Mutating a minibinder against a gammaproteobacterial phosphocarrier protein

The target was a phosphocarrier protein from Gammaproteobacteria.

Target sequence: MNRHSCTLLISNKRGLHARASASLASLAACFPCDIGLGPSPEQLCNAKNILEVMMLAASPGTELHLCAEGEQAAEAVSALQQLVNDRFNEDQDSPTKP

Starting binder sequence: SYARRLKEMLEEAKKDPERRESIKAVERFFGKEPELMRRLEKAKSFNEVKDVLLLLLEKIKDKDLFDAALEFAAEFLRAQQ

Computed backbone of the complex, before any changes:
Amino acid sequence: MNRHSCTLLISNKRGLHARASASLASLAACFPCDIGLGPSPEQLCNAKNILEVMMLAASPGTELHLCAEGEQAAEAVSALQQLVNDRFNEDQDSPTKP
Amino acid sequence: SYARRLKEMLEEAKKDPERRESIKAVERFFGKEPELMRRLEKAKSFNEVKDVLLLLLEKIKDKDLFDAALEFAAEFLRAQQ
Repeated sequence: MNRHSCTLLISNKRGLHARASASLASLAACFPCDIGLGPSPEQLCNAKNILEVMMLAASPGTELHLCAEGEQAAEAVSALQQLVNDRFNEDQDSPTKP
Repeated sequence: SYARRLKEMLEEAKKDPERRESIKAVERFFGKEPELMRRLEKAKSFNEVKDVLLLLLEKIKDKDLFDAALEFAAEFLRAQQ
């Protein structure tokens, strides 16, 4: 079964603003699987659609459900989880990539 | 109409000094797309408005303009619900 899911905690200072949402949607588009993101498993938007991601209006502290289904679904979940855990590389002074 | 509401919301957003210049740039860009703005004027549903706004965003090459337009479009769509 090529279905994988997790919860994401939005913890960057600005939440899902334009650049964060663009990064998320662009990364999601790199994978062939269907990717849903939303406040509950029953209310998932298309994570590849930047306007739909923006409309979630997720502020810092918000938990979202991520569900990927299809080819490379596990990789997609892992990659998107890493992006969110790295706070979209916005709030860090860490030298990996400022 | 959605086009009238969009114009009103652009004017309101320009009242914020921190956003004024970026919103003026968004407004100028929308003005360069009269066919899409006409489609917005005739739109009858939320999904039609969302589709037109996505097409407008897809034409923007400048990253800062894209970000400002995306933020505005999302705010506008939320206000129409």

All structures and binding outcomes here were computed rather than measured, so experiments might tell a different story.

1. As far as binding the target went, the binder mutations F46->V and K50->M were together predicted to be detrimental. F46 had rested against target M55, a contact the shorter valine did not keep. M50 settled against target L51 and E52, which the lysine had only grazed. Losing the aromatic ring probably outweighed that gain, although the two effects were not separated. The starting design remained the template for the next variant.

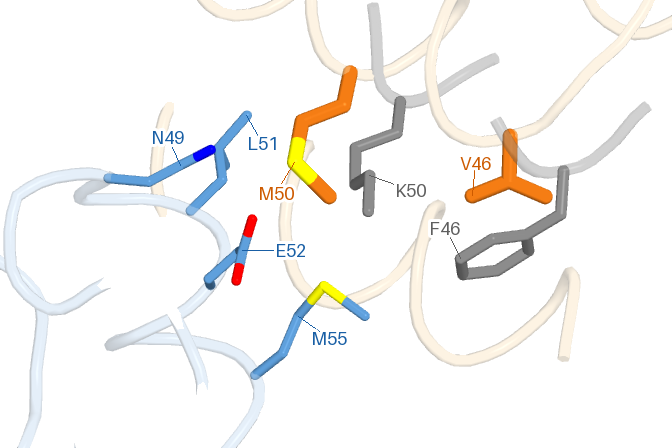
Binder F46->V and K50->M near target L51, E52 and M55, with old side chains gray, new ones orange and target residues blue. Throughout, dashed lines are the polar contacts of just the one model drawn; only those that persist from model to model count as bonds in the text.

2. With L57->D introduced, the binder's predicted affinity fell sharply. L57 had lain against target L51, whereas the variant could not be placed reliably on the target. Pressing a carboxylate against a leucine would strip away its water without offering a polar partner, which was the likely problem.

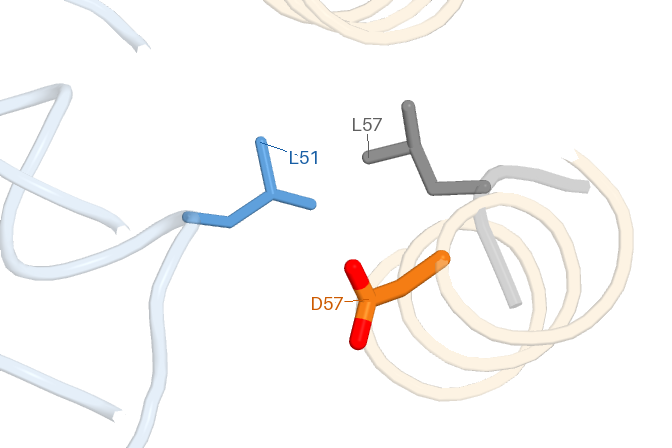
Binder L57->D beside target L51, with the variant overlaid on the template's pose.

3. R78->A yielded a binder expected to grip the target less firmly than the template did. R78 had only brushed target M55 and A57, and alanine kept just the faint contact with M55. Binder E71 also lost its hydrogen bond to the backbone of target A18, so the arginine may have helped to seat the whole helix. R78 stayed.

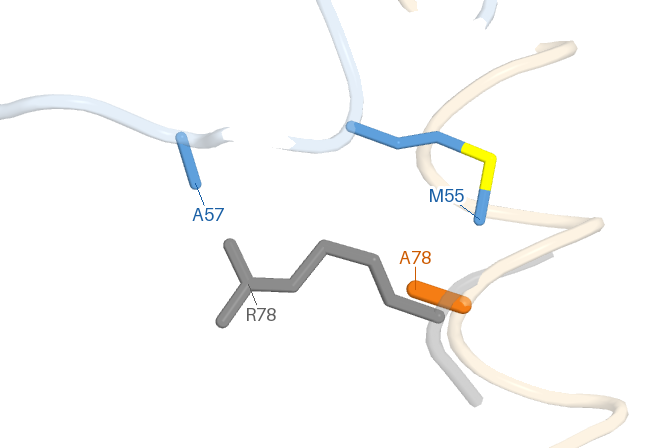
Binder R78->A with target M55 and A57.

4. Evaluating N47->R with K63->I suggested better binding in the model, and this variant became the template. Neither residue at binder position 47 made a lasting target contact. I63, however, leaned on target R19, which K63 had scarcely reached. Replacing a positive charge near that arginine with a hydrocarbon side chain plausibly helped, but neither mutation was tried alone.

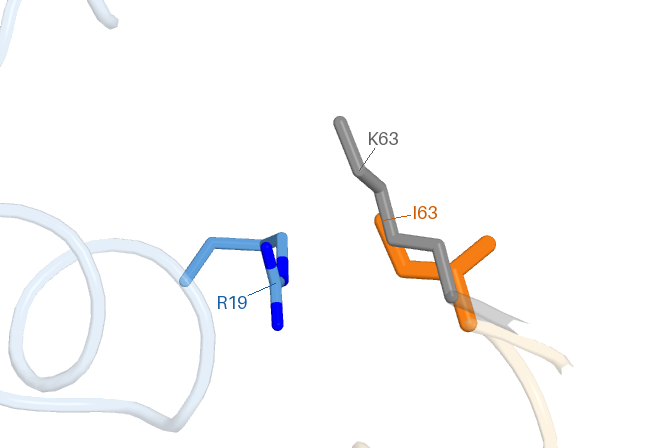
Binder K63->I beside target R19.

5. In the calculations, L70->E with E71->Y appeared to compromise binding severely. L70 had sat among target A18, I50, L51 and M54, while E71 had touched target A18 and M54 and hydrogen-bonded to the A18 backbone. No dependable arrangement emerged for the variant, and it was dropped. A charge in that nonpolar patch, the loss of the hydrogen bond, or both could have been responsible.

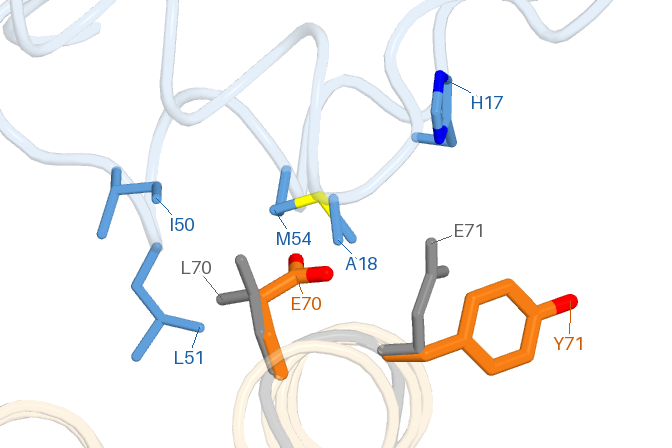
Binder L70->E and E71->Y, overlaid on the template's pose, with target A18, I50, L51 and M54.

6. Once L70->A was introduced, the modelled interaction with the target strengthened. Leucine had contacted target A18, I50, L51 and M54, yet alanine reached only M54, so the contacts alone did not explain the gain. Perhaps the leucine had been a little too bulky, and a methyl group let the helix settle more comfortably while keeping the site nonpolar. A70 was carried forward.

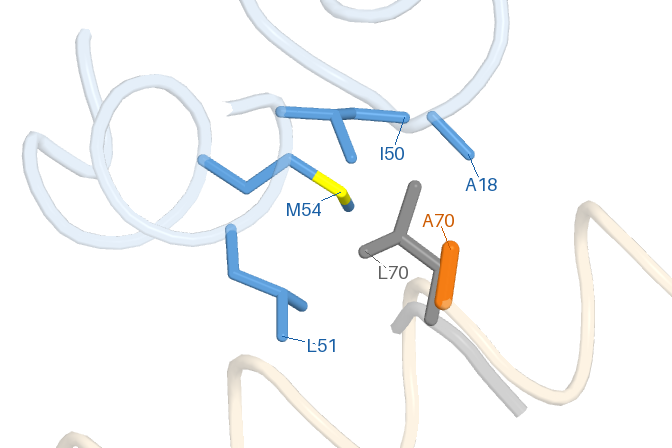
Binder L70->A among target A18, I50, L51 and M54.

7. For target binding, the combination of L54->M, I63->K and A70->L was predicted to be highly detrimental. The new methionine lay against target I50 and L51, which binder L54 had only skimmed in this template. K63 touched target R19 but brought like charges together, and L70 recovered its old contacts. Undoing two accepted mutations probably accounted for much of the loss, leaving the methionine's own effect unclear. The template was unchanged.

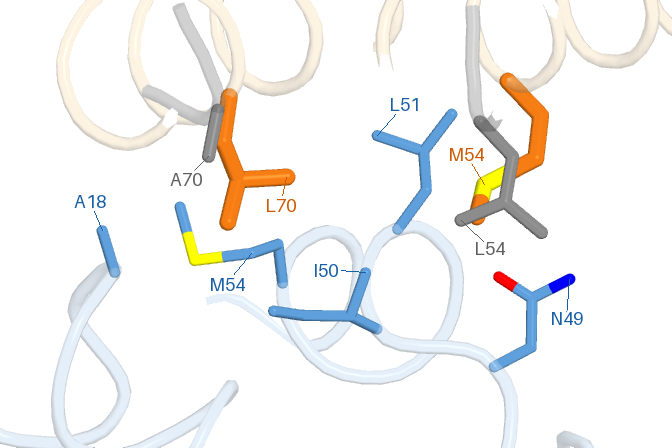
Binder A70->L and L54->M with target A18, I50, L51 and M54.

8. With K50->Q, L53->M and L54->W in place, computed affinity dropped steeply. In the template, K50 had formed a salt bridge with target E52, which neutral glutamine could not replace. M53 stayed as marginal to target L51 as the leucine had been. W54 pressed on target N49, while binder D67 came away from target A18. Both the lost charge pair and the added bulk were plausible causes, and none of the mutations was kept.

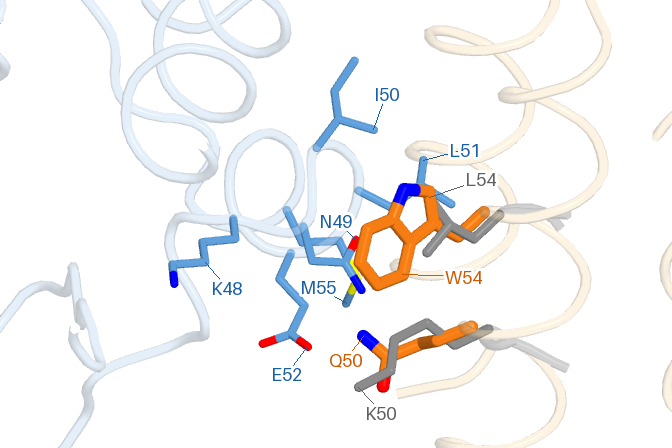
Binder L54->W and K50->Q near target N49, L51, E52 and M55.

9. F46->W gave a binder predicted to hold the target far less firmly than the template did. Tryptophan still met target M55, but the neighbouring contacts shifted. Binder A73 gained target L51, whereas binder A70 lost target M54 and binder L77 lost target M55. The larger ring seemed to disturb the fit of the adjacent helix against both methionines, and F46 was retained.

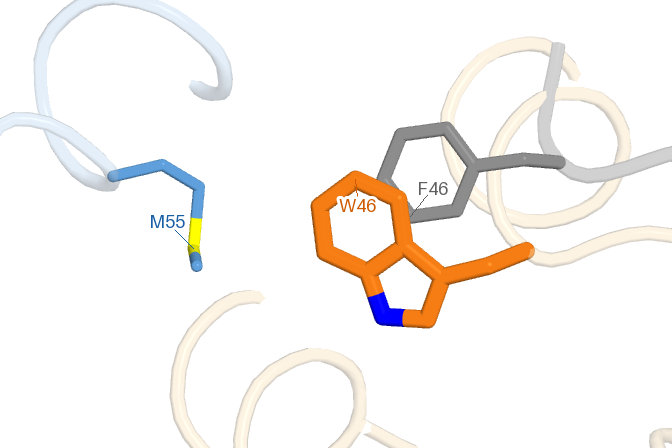
Binder F46->W beside target M55.

10. Modelling L54->A with R78->N suggested much poorer binding. In this template, R78 had hydrogen-bonded to the backbone of target M54 and lain across target M55 and A57, whereas asparagine hardly reached M55. A54, like the leucine, made only glancing contacts. Binder D67 lost its packing and E71 its hydrogen bond at target A18, although binder F66 and A73 picked up target A22 and L51, respectively. The echo of variant 3 pointed to R78 without clearing A54, and both mutations were discarded.

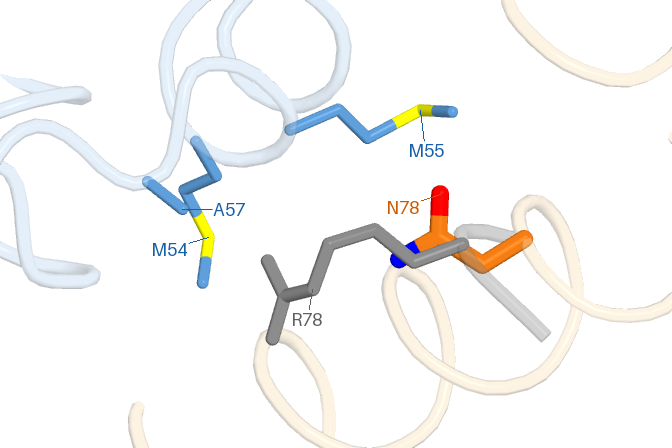
Binder R78->N with target M54, M55 and A57.

11. According to the prediction, D67->F appeared to compromise binding. Phenylalanine still touched target A18 and R19 but could not reproduce the aspartate's salt bridge to R19. Binder I63 also lost target R19 and binder A70 lost target M54, while binder A73 gained target L51. Charge pairing seemed to matter more here than nonpolar surface, and D67 stayed.

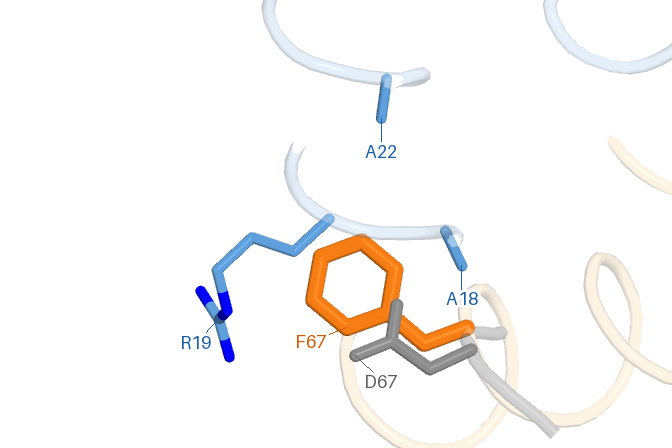
Binder D67->F with target A18, R19 and A22.

12. Once L57->Y, A70->G and E71->N were introduced, the computed interaction weakened greatly, and the variant had no trustworthy placement. In the template, L57 had met target L51, A70 had met target M54, and E71 had bonded to the backbone of target A18. Tyrosine might have crowded its site, glycine loosened the helix, or asparagine fallen short of its partner. These possibilities could not be separated, and the template stood.

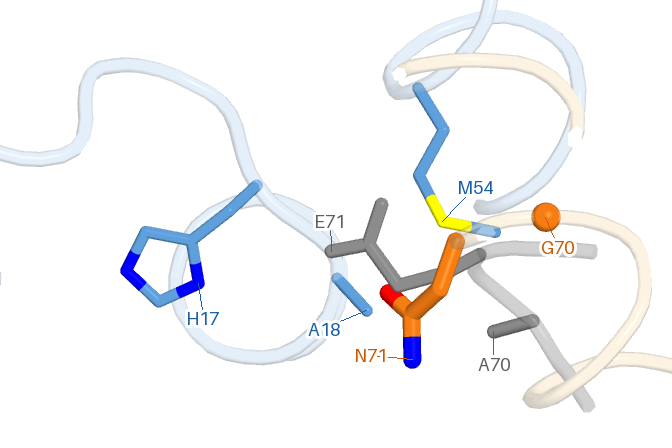
Binder E71->N and A70->G, overlaid on the template's pose, with target H17, A18 and M54.

13. In terms of binding the target, K44->E, K50->M and L77->M together were predicted to be beneficial, and all three entered the template. M50 lay against target L51 and E52, giving up the lysine's salt bridge, but binder R47 now paired with E52 instead. M77 kept target M55 while releasing L51, and binder loop position 44 made no stable contact before or after. Binder L54 and A73 also gained packing against target N49 and L51, respectively. R47 may have let the binder cover L51 without sacrificing a charge pair, an option missing in variant 1, though no single mutation could be credited.

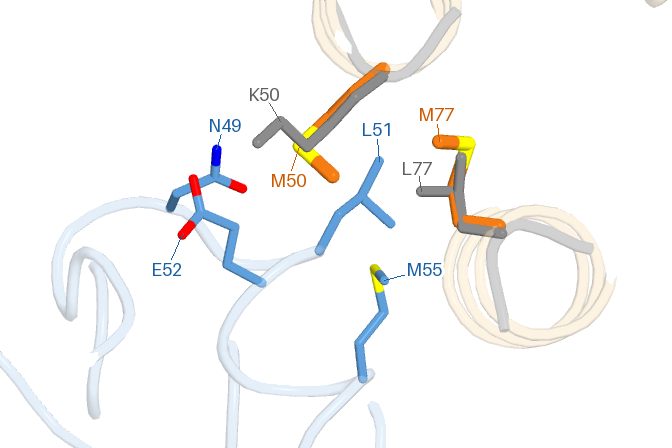
Binder K50->M and L77->M near target L51, E52 and M55.

14. With L53->F introduced, predicted affinity held roughly steady. Phenylalanine made full contact with target L51, where leucine had been peripheral. Binder M50, L54, L57 and A73 already surrounded that side chain, so further coverage may have had little to add. The template kept L53.

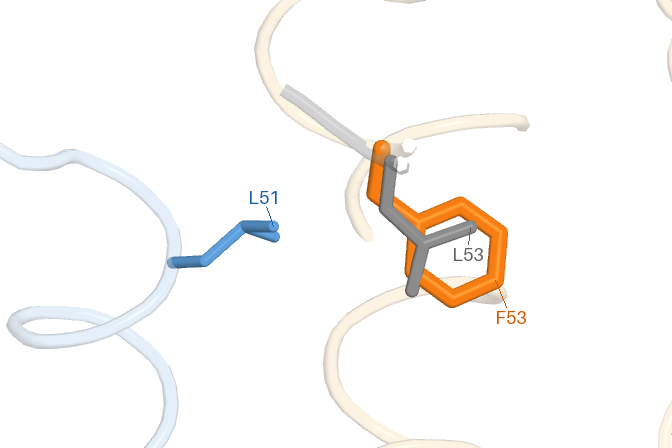
Binder L53->F beside target L51.

15. A74->W produced a binder expected to grip far less firmly than the template. A74 had fitted against target M54, and with tryptophan there the model found no convincing way to seat the binder. Most likely the helix ran too close to the target to leave room for an indole ring. A74 was kept.

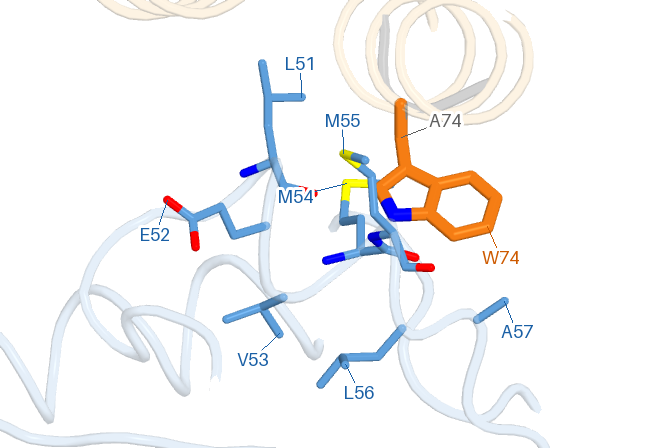
Binder A74->W, overlaid on the template's pose, with target residues L51 through A57.

16. Assessing L54->S with F66->D pointed to much poorer predicted binding. Serine hydrogen-bonded to target N49 but gave up the leucine's packing against N49 and L51. F66 had covered target I50, whereas aspartate found no steady partner. Binder F46 and Q81 also lost target M55. The new hydrogen bond apparently could not repay the loss of so much nonpolar contact, and the variant was set aside.

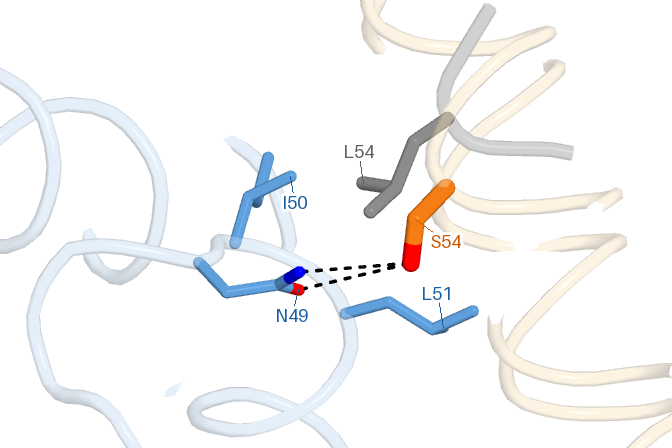
Binder L54->S with target N49, I50 and L51.

17. In the model, I63->P appeared to be about neutral for binding. Proline only grazed target R19, against which isoleucine had rested. That packing therefore seemed dispensable, and any benefit at this position in variant 4 may have come mainly from removing the lysine's charge. I63 remained.

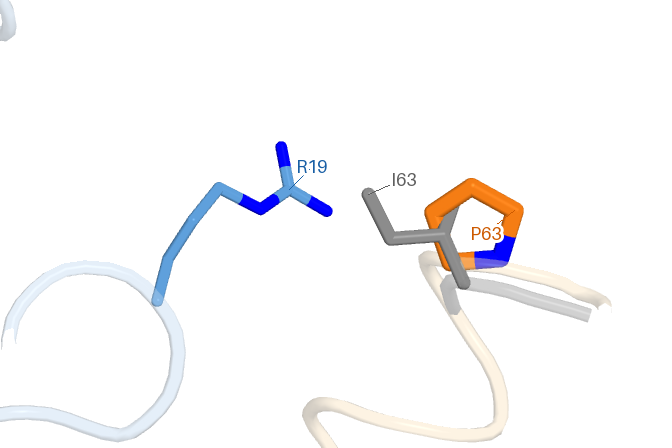
Binder I63->P beside target R19.

The best design was variant 13, which carried K44->E, N47->R, K50->M, K63->I, L70->A and L77->M. It was predicted to bind far better than the starting design, and its interface was modelled with confidence.

Final binder sequence: SYARRLKEMLEEAKKDPERRESIKAVERFFGKEPELMRRLEKAESFREVMDVLLLLLEKIKDIDLFDAAAEFAAEFMRAQQ

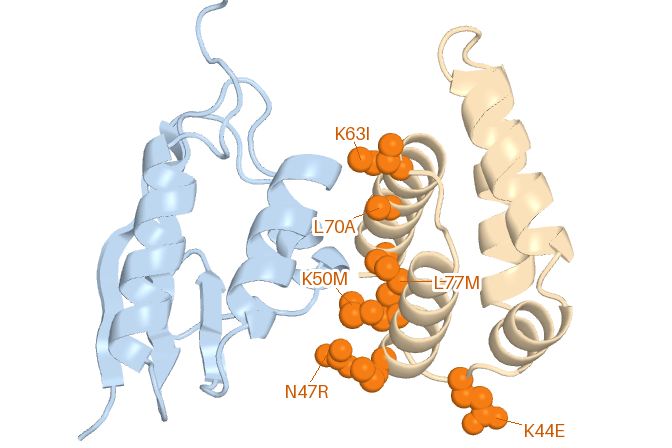
The final complex, with the target pale blue, the binder pale orange and side chains that differ from the start shown as orange spheres.

Overall, the predictions favored a closely fitted nonpolar surface over target I50, L51, M54 and M55. On the binder, that meant phenylalanines at 46 and 66, leucines at 54 and 57, methionines at 50 and 77, and small alanines at 70, 73 and 74, although several of these were never tested alone. Around that core, they favored complementary charges, with binder D67 and an uncharged residue at 63 facing target R19, and a positive binder side chain, finally R47, facing target E52. The long polar side chains of binder E71 and R78 reached the target backbone at A18 and M54, respectively.

The clearest things to avoid on the binder were tryptophan at 46 or 74, aspartate at 57, and the loss of D67 or R78. Combined mutations also cast doubt on acidic residues at 66 and 70 and on replacing L54 or E71. Within the core, the predictions favored nonpolar side chains sized to the available space over those that simply touched more of the target.